The binder covers a surface of the quinol monooxygenase YgiN, from Actinomycetota, where helices lie beside strands and loops, mixing hydrophobic and charged side chains. It is a nanobody, numbered sequentially along its chain rather than by an antibody scheme. All structures and changes in binding here come from computation, not measurement.

Target: MHVMIRSKVGAEHVERSLELLREVYAELDRVRPERLRYASYQLDDKVTFVAFAEMDGPEVLRPLEAFQRYRAALDEFCEDPPELTMLDEVGSYGFR

Starting binder: DVQLVESGGGLVQPGGSLRLSCAASESISGSGLMAWYRQGPGEQRELVAVISGTGSPSYADSVKGRFTISRDNAKNMVYLLMSNLRPEDTAVYYCNRLFGGPWGQGTQVTVSS

Folding the sequences together gives this model.
């Protein structure tokens, strides 16, 4: 499955969100899930974050402790709930 | 973590319909992404449908056009309306946050002639 997740955090939460995301990517480097591709981007407004994920299912993320802390923190940081869009891949280049 | 209780399962003939309910112990208005999963005999748990906090749904290809996910944040409920059921839809159905939270007991759906 391919998904795009968009989150908008309060400006006072931006630095903590970046810290939590850094911990997520440190965990991914240690665990190295085989069937996950995951990328996170901060938009130029600094408060909006977009992530793209390719995975067989959401179960690859559930055991990841840093991911769970980040996900739980977004409940407090976002005024509106995060939005998820299911994607059909048209193509990709340079992603490994 | 929010406790979730699934209900509404049962035995149904092929082509039949069922409506599953998921009751949350706490408010889900801040949870964002809620989902229905299923686990067939000897299979891994798989995603069936997702609904955003604003009510935007997404579906797995295998159920698209047959299942409808909805939510009622005021009542802390998530629903799955299943239509045109097939034997391969036989599974235990679970409600949860999309990427986390503890699993409930689920509700058994059996589609059999």
């Amino acid at each position: 499955m391919h998904v795009m997740i968009r989150s908008k955090v309060g400006a006072e939460h931006v630095e903590r969100s970046l810290e939590l995301l850094r911990e997520v990517y440190a965990e991914l480097d240690r665990v190295r899930p085989e069937r996950l591709r995951y990328a996170s981007y901060q938009l130029d407004d600094k408060v909006t974050f977009v992530a793209f994920a390719e995975m067989d299912g959401p179960e690859v993320l559930r055991p990841l402790e840093a991911f769970q802390r980040y996900r739980a923190a977004l409940d407090e940081f976002c005024e509106d709930p995060p939005e998820l869009t299911m994607l059909d891949e048209v193509g990709s280049y340079g992603f490994r | 973590d929010v406790q979730l209780v699934e209900s509404g399962g049962g035995l149904v003939q092929p082509g039949g319909s069922l409506r599953l309910s998921c009751a949350a112990s706490e408010s889900i208005s801040g949870s964002g992404l809620m989902a229905w999963y299923r686990q067939g005999p000897g299979e891994q748990r798989e995603l069936v449908a997702v609904i955003s906090g604003t009510g935007s749904p997404s579906y797995a290809d295998s159920v698209k056009g047959r299942f409808t996910i909805s939510r009622d944040n005021a009542k802390n409920m998530v629903y799955l309306l299943m239509s045109n059921l097939r034997p391969e839809d036989t599974a235990v159905y679970y409600c949860n946050r999309l990427f986390g939270g503890p699993w409930g007991q689920g509700t058994q759906v059996t589609v059999s002639s």

Each variant edits the baseline, the best binder so far.

Q: What does p.Gly32Ala do in CDR1?

A: It is predicted to boost binding and becomes the baseline. Glycine has no steady contact, and alanine only grazes target Asp75, while binder Ser58 gains packing on target Leu84. The methyl group may help by steadying the loop.

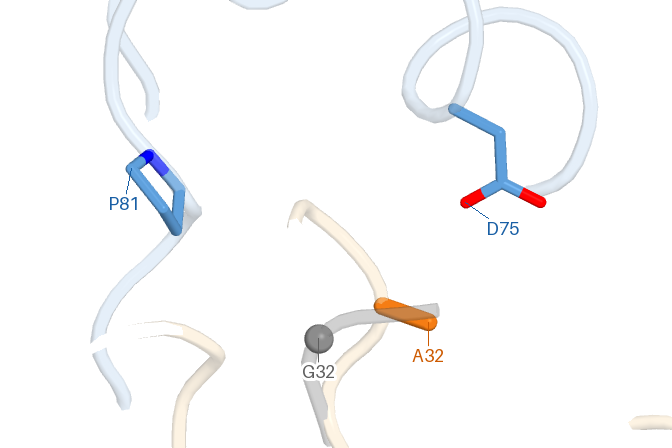
The p.Gly32Ala edit near target Asp75 and Pro81, with the old side chain gray, the new one orange and target residues blue. Only one of the repeated predictions is pictured each time, with dashes for its possible hydrogen bonds; the description keeps to bonds found in a majority of the models.

Q: How does p.Gly100Pro fare in CDR3?

A: Predicted affinity falls sharply. Glycine lightly touches target Gln68 and Arg71, whereas the proline variant has no reliable pose. Proline restricts the backbone and lacks an amide hydrogen, either of which could matter.

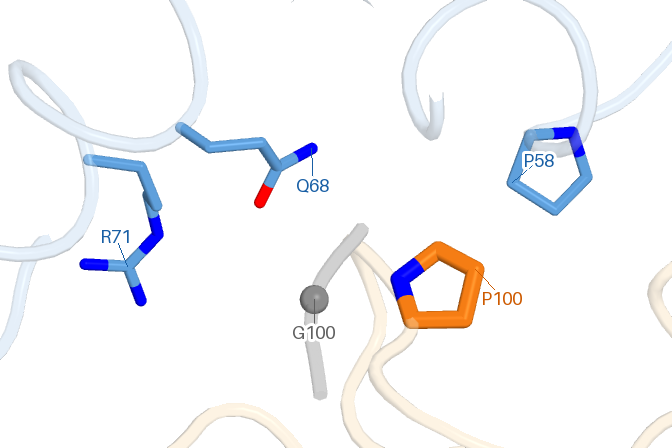
The p.Gly100Pro edit with target Pro58, Gln68 and Arg71.

Q: What about p.Ser31Leu + p.Ser58Phe, in CDR1 and CDR2?

A: The variant scores far below the baseline. Binder Ser31 had skimmed target Leu74, Asp75 and the loop beyond, while binder Ser58 packed on target Leu84 and hydrogen-bonded to the Met86 backbone. Both replacements are bulkier and lack a hydroxyl, but no dependable pose emerges to assign blame.

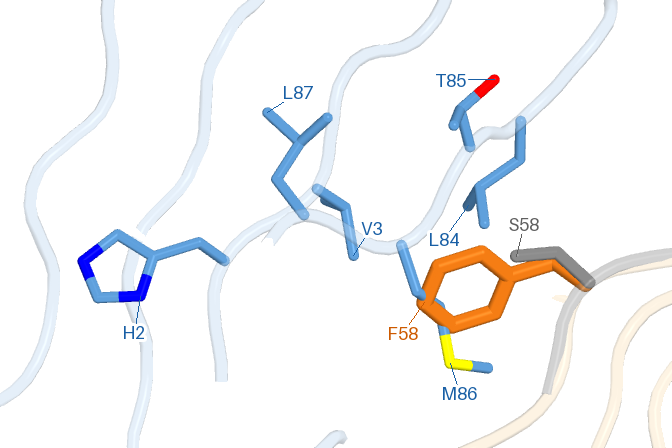
The p.Ser58Phe edit near target Leu84, Thr85 and Met86, with the variant laid onto the earlier design's pose.

Q: What follows from p.Leu33Tyr + p.Tyr59Thr, in CDR1 and CDR2?

A: This is a much poorer predicted binder, with an uncertain placement. Binder Leu33 had rested against target Pro82, Glu83 and Leu84, while binder Tyr59 hardly reached target Met86. A ring at 33 may be too large, though the edits are not tested separately.

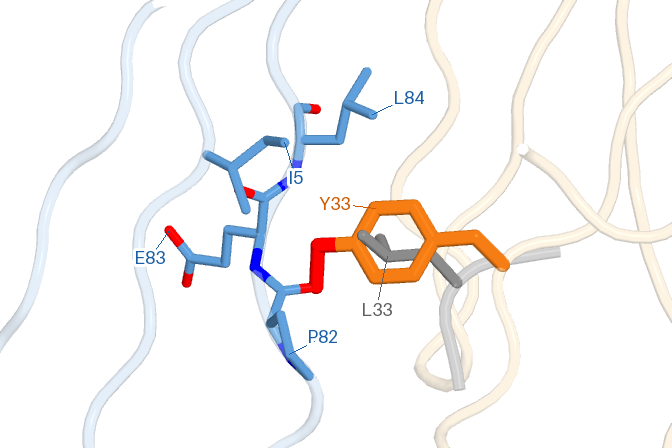
The p.Leu33Tyr edit with target Ile5, Pro82, Glu83 and Leu84.

Q: How does p.Leu33Ile + p.Ser56Val, in the same loops, compare?

A: The pair is predicted to strengthen binding and is carried forward. Binder Ile33 keeps leucine's packing on target Pro82 and Glu83 but not Leu84, which binder Phe99 now reaches. Binder Val56 packs on target Glu83, which serine only brushed. Added hydrophobic contact may outweigh the hydrogen bonds that binder Ser52 and Thr54 lose to that glutamate.

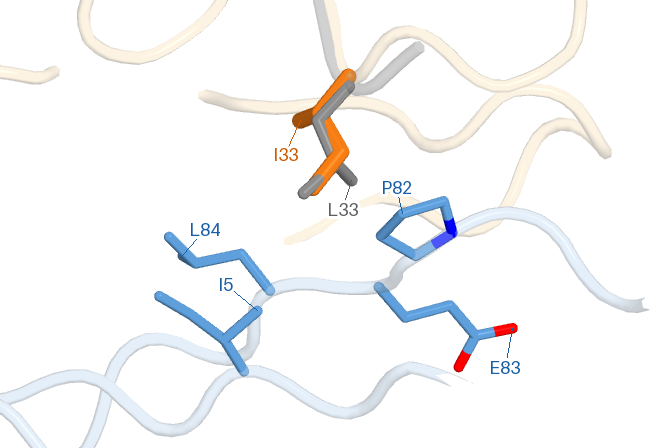
The p.Leu33Ile edit with target Ile5, Pro82, Glu83 and Leu84.

Q: What does p.Gly100Pro do on this baseline?

A: It is predicted to weaken binding. Proline keeps glycine's backbone hydrogen bond to target Arg62 and adds packing on Pro58 and Glu59. However, neighboring binder Phe99 shifts toward target Arg71, losing Met55, Leu84 and its backbone bond to Gln68, which may explain the cost.

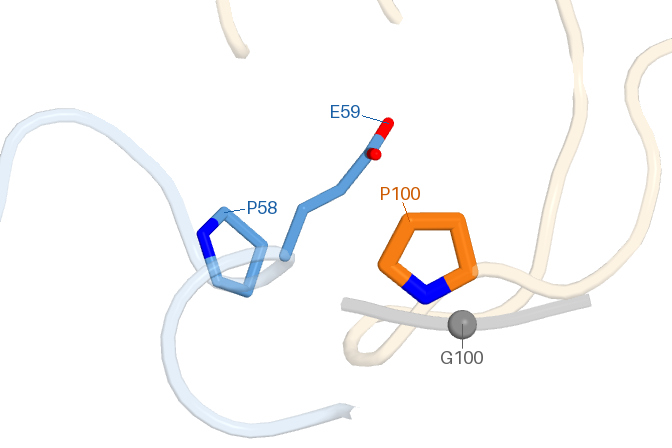
The p.Gly100Pro edit near target Pro58 and Glu59, with the old binder laid onto the new pose.

Q: What is the effect of p.Phe99Val in CDR3?

A: Predicted affinity falls steeply. Phenylalanine lies against target Met55, Pro58, Leu61, Phe67 and Leu84, with its backbone bonded to Gln68. Valine retains only Leu61 and Phe67, and is probably too short for this hydrophobic patch.

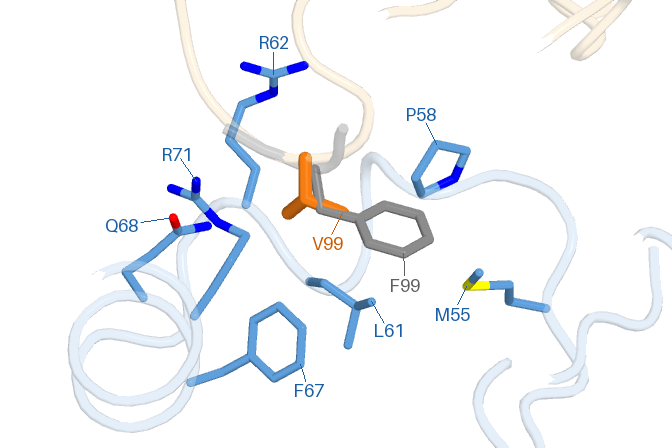
The p.Phe99Val edit with target Met55, Pro58, Leu61, Phe67 and Gln68.

Q: How does CDR2 take p.Gly53Trp?

A: The variant scores far below the baseline. Glycine just touches target Pro81, and with tryptophan no trustworthy pose is found. The loop may lack room for the ring or need glycine's flexibility.

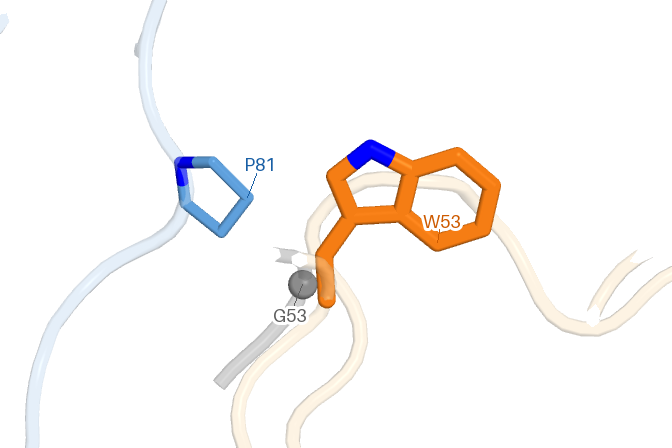
The p.Gly53Trp edit beside target Pro81.

Q: What comes of p.Leu98Asn + p.Gly101Asp in CDR3?

A: Together they are predicted to diminish binding. Binder residue 98 trades packing on target Leu84 for packing and a hydrogen bond with Arg71. Binder Asp101 loses glycine's backbone bond to target Arg62 and forms no salt bridge in return. Binder Arg97 also loses its bridge to target Asp75, and new hydrogen bonds elsewhere apparently do not compensate.

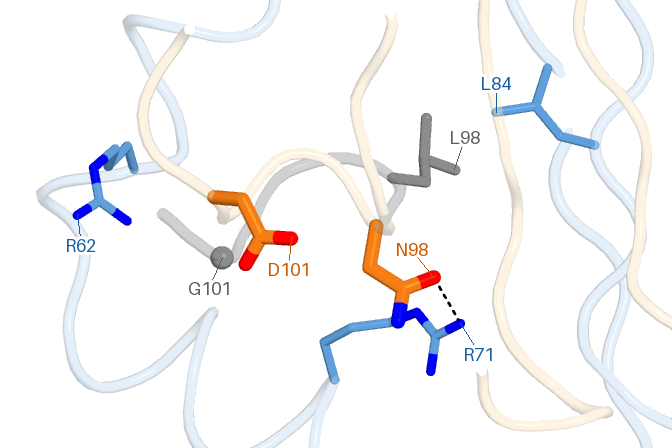
The p.Leu98Asn + p.Gly101Asp edits with target Arg62, Arg71 and Leu84.

Q: What about p.Gly30Arg + p.Thr54Asn, in CDR1 and CDR2?

A: This is a better predicted binder and becomes the baseline. Where glycine grazed target Pro81, binder Arg30 hydrogen-bonds to the Glu79 backbone. Binder Asn54 keeps threonine's packing on target Pro81 and adds a hydrogen bond to Glu83, while binder Ser31 gains one to target Asp75. Donors seem to suit this acidic stretch, though neither edit can be credited alone.

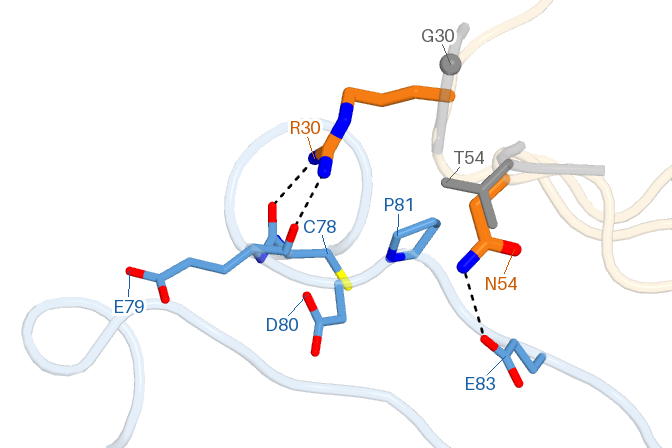
The p.Gly30Arg + p.Thr54Asn edits with target Glu79, Pro81 and Glu83.

Q: What does p.Ser31Lys do in CDR1?

A: Predicted binding is about unchanged, so the baseline stays. Lysine gives up serine's hydrogen bonds to target Asp75, but extends its packing to Cys78, Glu79 and Pro81 and bonds to the Cys78 backbone. These gains seem to offset the losses, which include the salt bridge from binder Arg97.

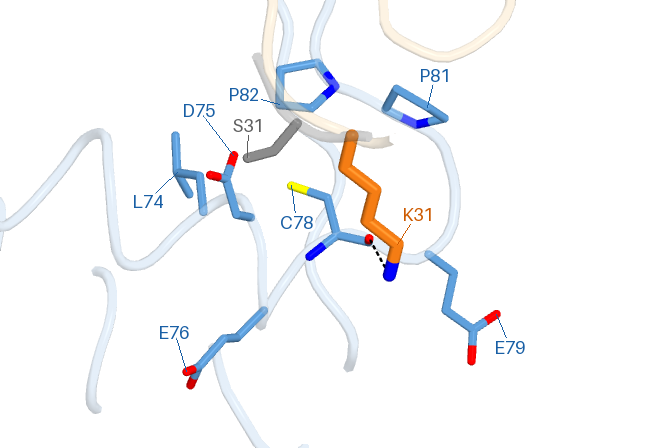
The p.Ser31Lys edit with target Asp75, Cys78, Glu79 and Pro81.

Q: How does p.Gly100Pro fare in this setting?

A: It scores below the baseline. Proline packs on target Pro58 and Glu59 but lacks glycine's backbone bond to Arg62. Binder Phe99 again loses its bond to target Gln68, suggesting that proline distorts CDR3.

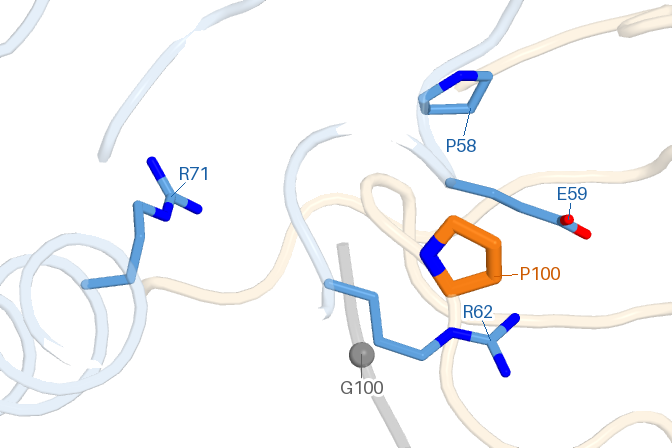
The p.Gly100Pro edit with target Pro58, Glu59, Arg62 and Arg71.

Q: What happens with p.Ser31Lys + p.Phe99His?

A: Predicted affinity falls a long way. Binder Lys31 bonds to the target backbone at Asp75 and Cys78, but loses serine's bond to the Asp75 side chain. Binder His99 keeps target Met55, Leu61 and Gln68 while losing Pro58 and Phe67. Since lysine alone is neutral, the smaller, more polar ring is the likely cause in this combination.

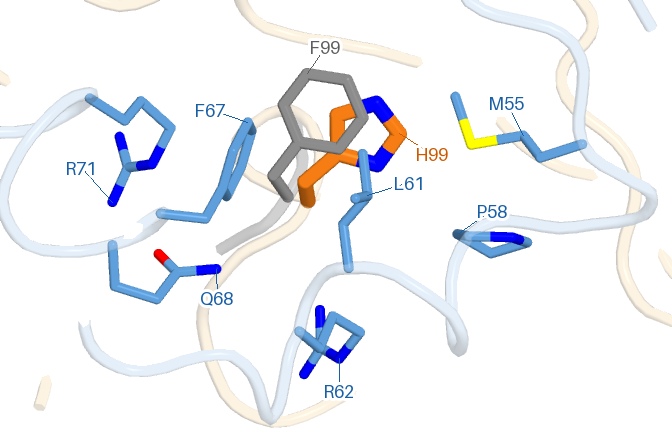
The p.Phe99His edit with target Met55, Pro58, Leu61, Phe67 and Gln68.

Q: What does p.Leu98Ser do in CDR3?

A: It is predicted to weaken binding. Leucine packs on target Leu84, whereas serine only brushes Leu84 and Arg71. Binder Phe99 picks up target Leu84, but binder Gly100 and Asn54 lose hydrogen bonds to target Arg62 and Glu83, respectively.

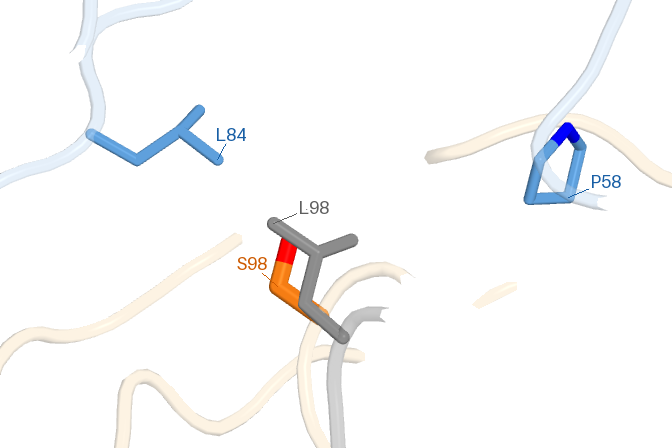
The p.Leu98Ser edit with target Pro58 and Leu84.

Q: And p.Leu98Ser + p.Phe99His?

A: The pair is predicted to boost binding and becomes the baseline. Binder Ser98 replaces leucine's packing with light contact across target Met55, Pro58, Leu61 and Leu84. Binder His99 leaves the first three, packing on target Phe67 and Arg71 and keeping the backbone bond to Gln68. Binder Arg30 and Ser31 add hydrogen bonds to the target helix at Arg71 and Asp75. Each edit has appeared in a poorer variant, so they seem interdependent, perhaps because serine lets histidine settle differently.

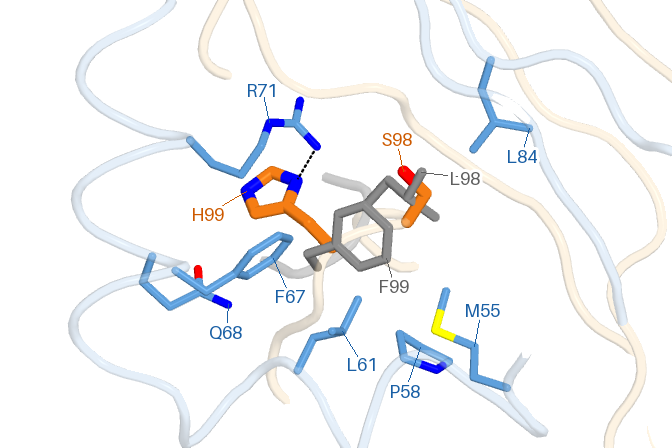
The p.Leu98Ser + p.Phe99His edits with target Leu61, Phe67, Gln68, Arg71 and Leu84.

Q: How does p.Ser31Arg + p.Tyr59Ile, in CDR1 and CDR2, compare?

A: It is a far poorer predicted binder. Binder Ser31 hydrogen-bonds with target Arg71 and Asp75, whereas arginine bonds to the Cys78 and Glu79 backbone, and binder Ser29 and Arg30 lose bonds too. Binder residue 59 only skims target Met86 either way. Disruption of CDR1 is plausible, although the edits are not separated.

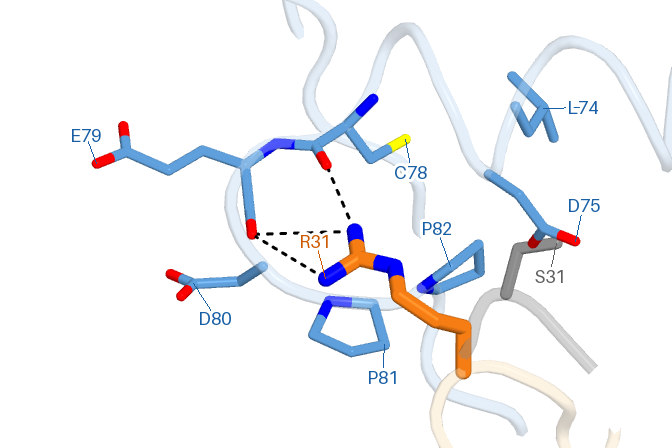
The p.Ser31Arg edit with target Asp75, Cys78, Glu79 and Pro81.

Q: What is the effect of p.Ser52Asp + p.Ser58Glu in CDR2?

A: Predicted affinity falls sharply. Binder residues 52 and 56 stop packing on target Glu83. Binder Glu58 rests on target Met86 but loses serine's bond to that backbone and its packing on Thr85. Added negative charge probably sits badly beside this already acidic strand.

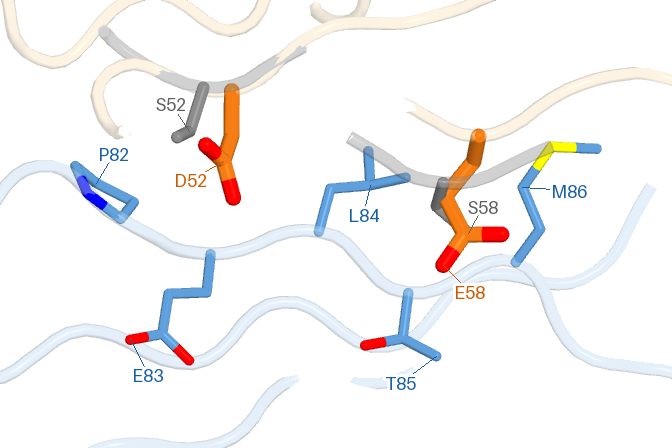
The p.Ser52Asp + p.Ser58Glu edits with target Glu83, Leu84, Thr85 and Met86.

Q: What about p.Ala32Leu + p.Pro102Val, in CDR1 and CDR3?

A: The variant scores far below the baseline. Binder Leu32 loses alanine's faint contact with target Arg71, and binder Ser31 loses its backbone bond there. Binder Val102 scarcely reaches target Arg62, on which proline packed. These modest losses do not fully explain the drop.

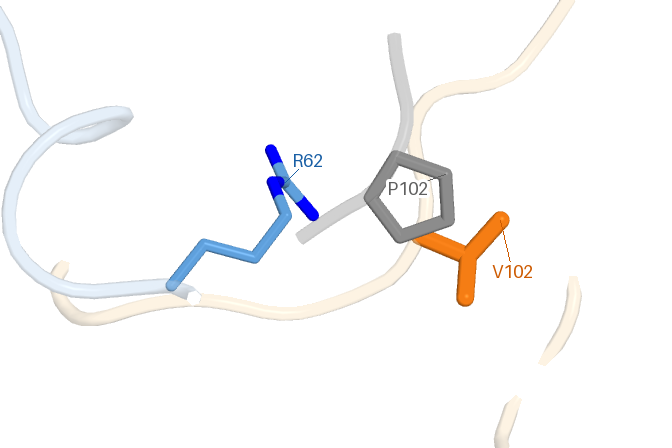
The p.Pro102Val edit beside target Arg62.

The best design carries p.Gly30Arg + p.Gly32Ala + p.Leu33Ile + p.Thr54Asn + p.Ser56Val + p.Leu98Ser + p.Phe99His. It is a far better predicted binder than the start, with a confidently modelled interface.

Final binder: DVQLVESGGGLVQPGGSLRLSCAASESISRSAIMAWYRQGPGEQRELVAVISGNGVPSYADSVKGRFTISRDNAKNMVYLLMSNLRPEDTAVYYCNRSHGGPWGQGTQVTVSS

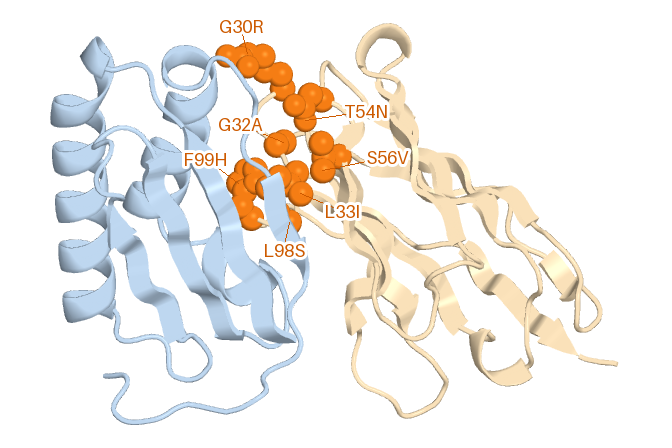
The final complex, with the target pale blue, the binder pale orange and side chains that differ from the start as orange spheres.

The predictions favor hydrogen-bonding residues at binder positions 29 to 31, facing target Arg71 through Glu79, with arginine at 30, serine at 31 and a small alanine at 32. Along target Pro81 to Met86, they favor aliphatic side chains at binder 33, 50 and 56, and neutral polar ones at 52, 54 and 58.

Against target Phe67 and Gln68, they favor a ring at binder 99 matched to its neighbor: histidine with Ser98, ahead of phenylalanine with Leu98. Binder Tyr37 and Trp103 cover target Pro58, while binder Asp1 and Arg45 form salt bridges with target Arg62 and Glu59, though none of these is varied.

The predictions disfavor valine at binder 99, proline at 100 and tryptophan at 53. On evidence from paired edits only, they also argue against bulk at 32, aromatic rings at 33 or 58, and acids at 52 and 58.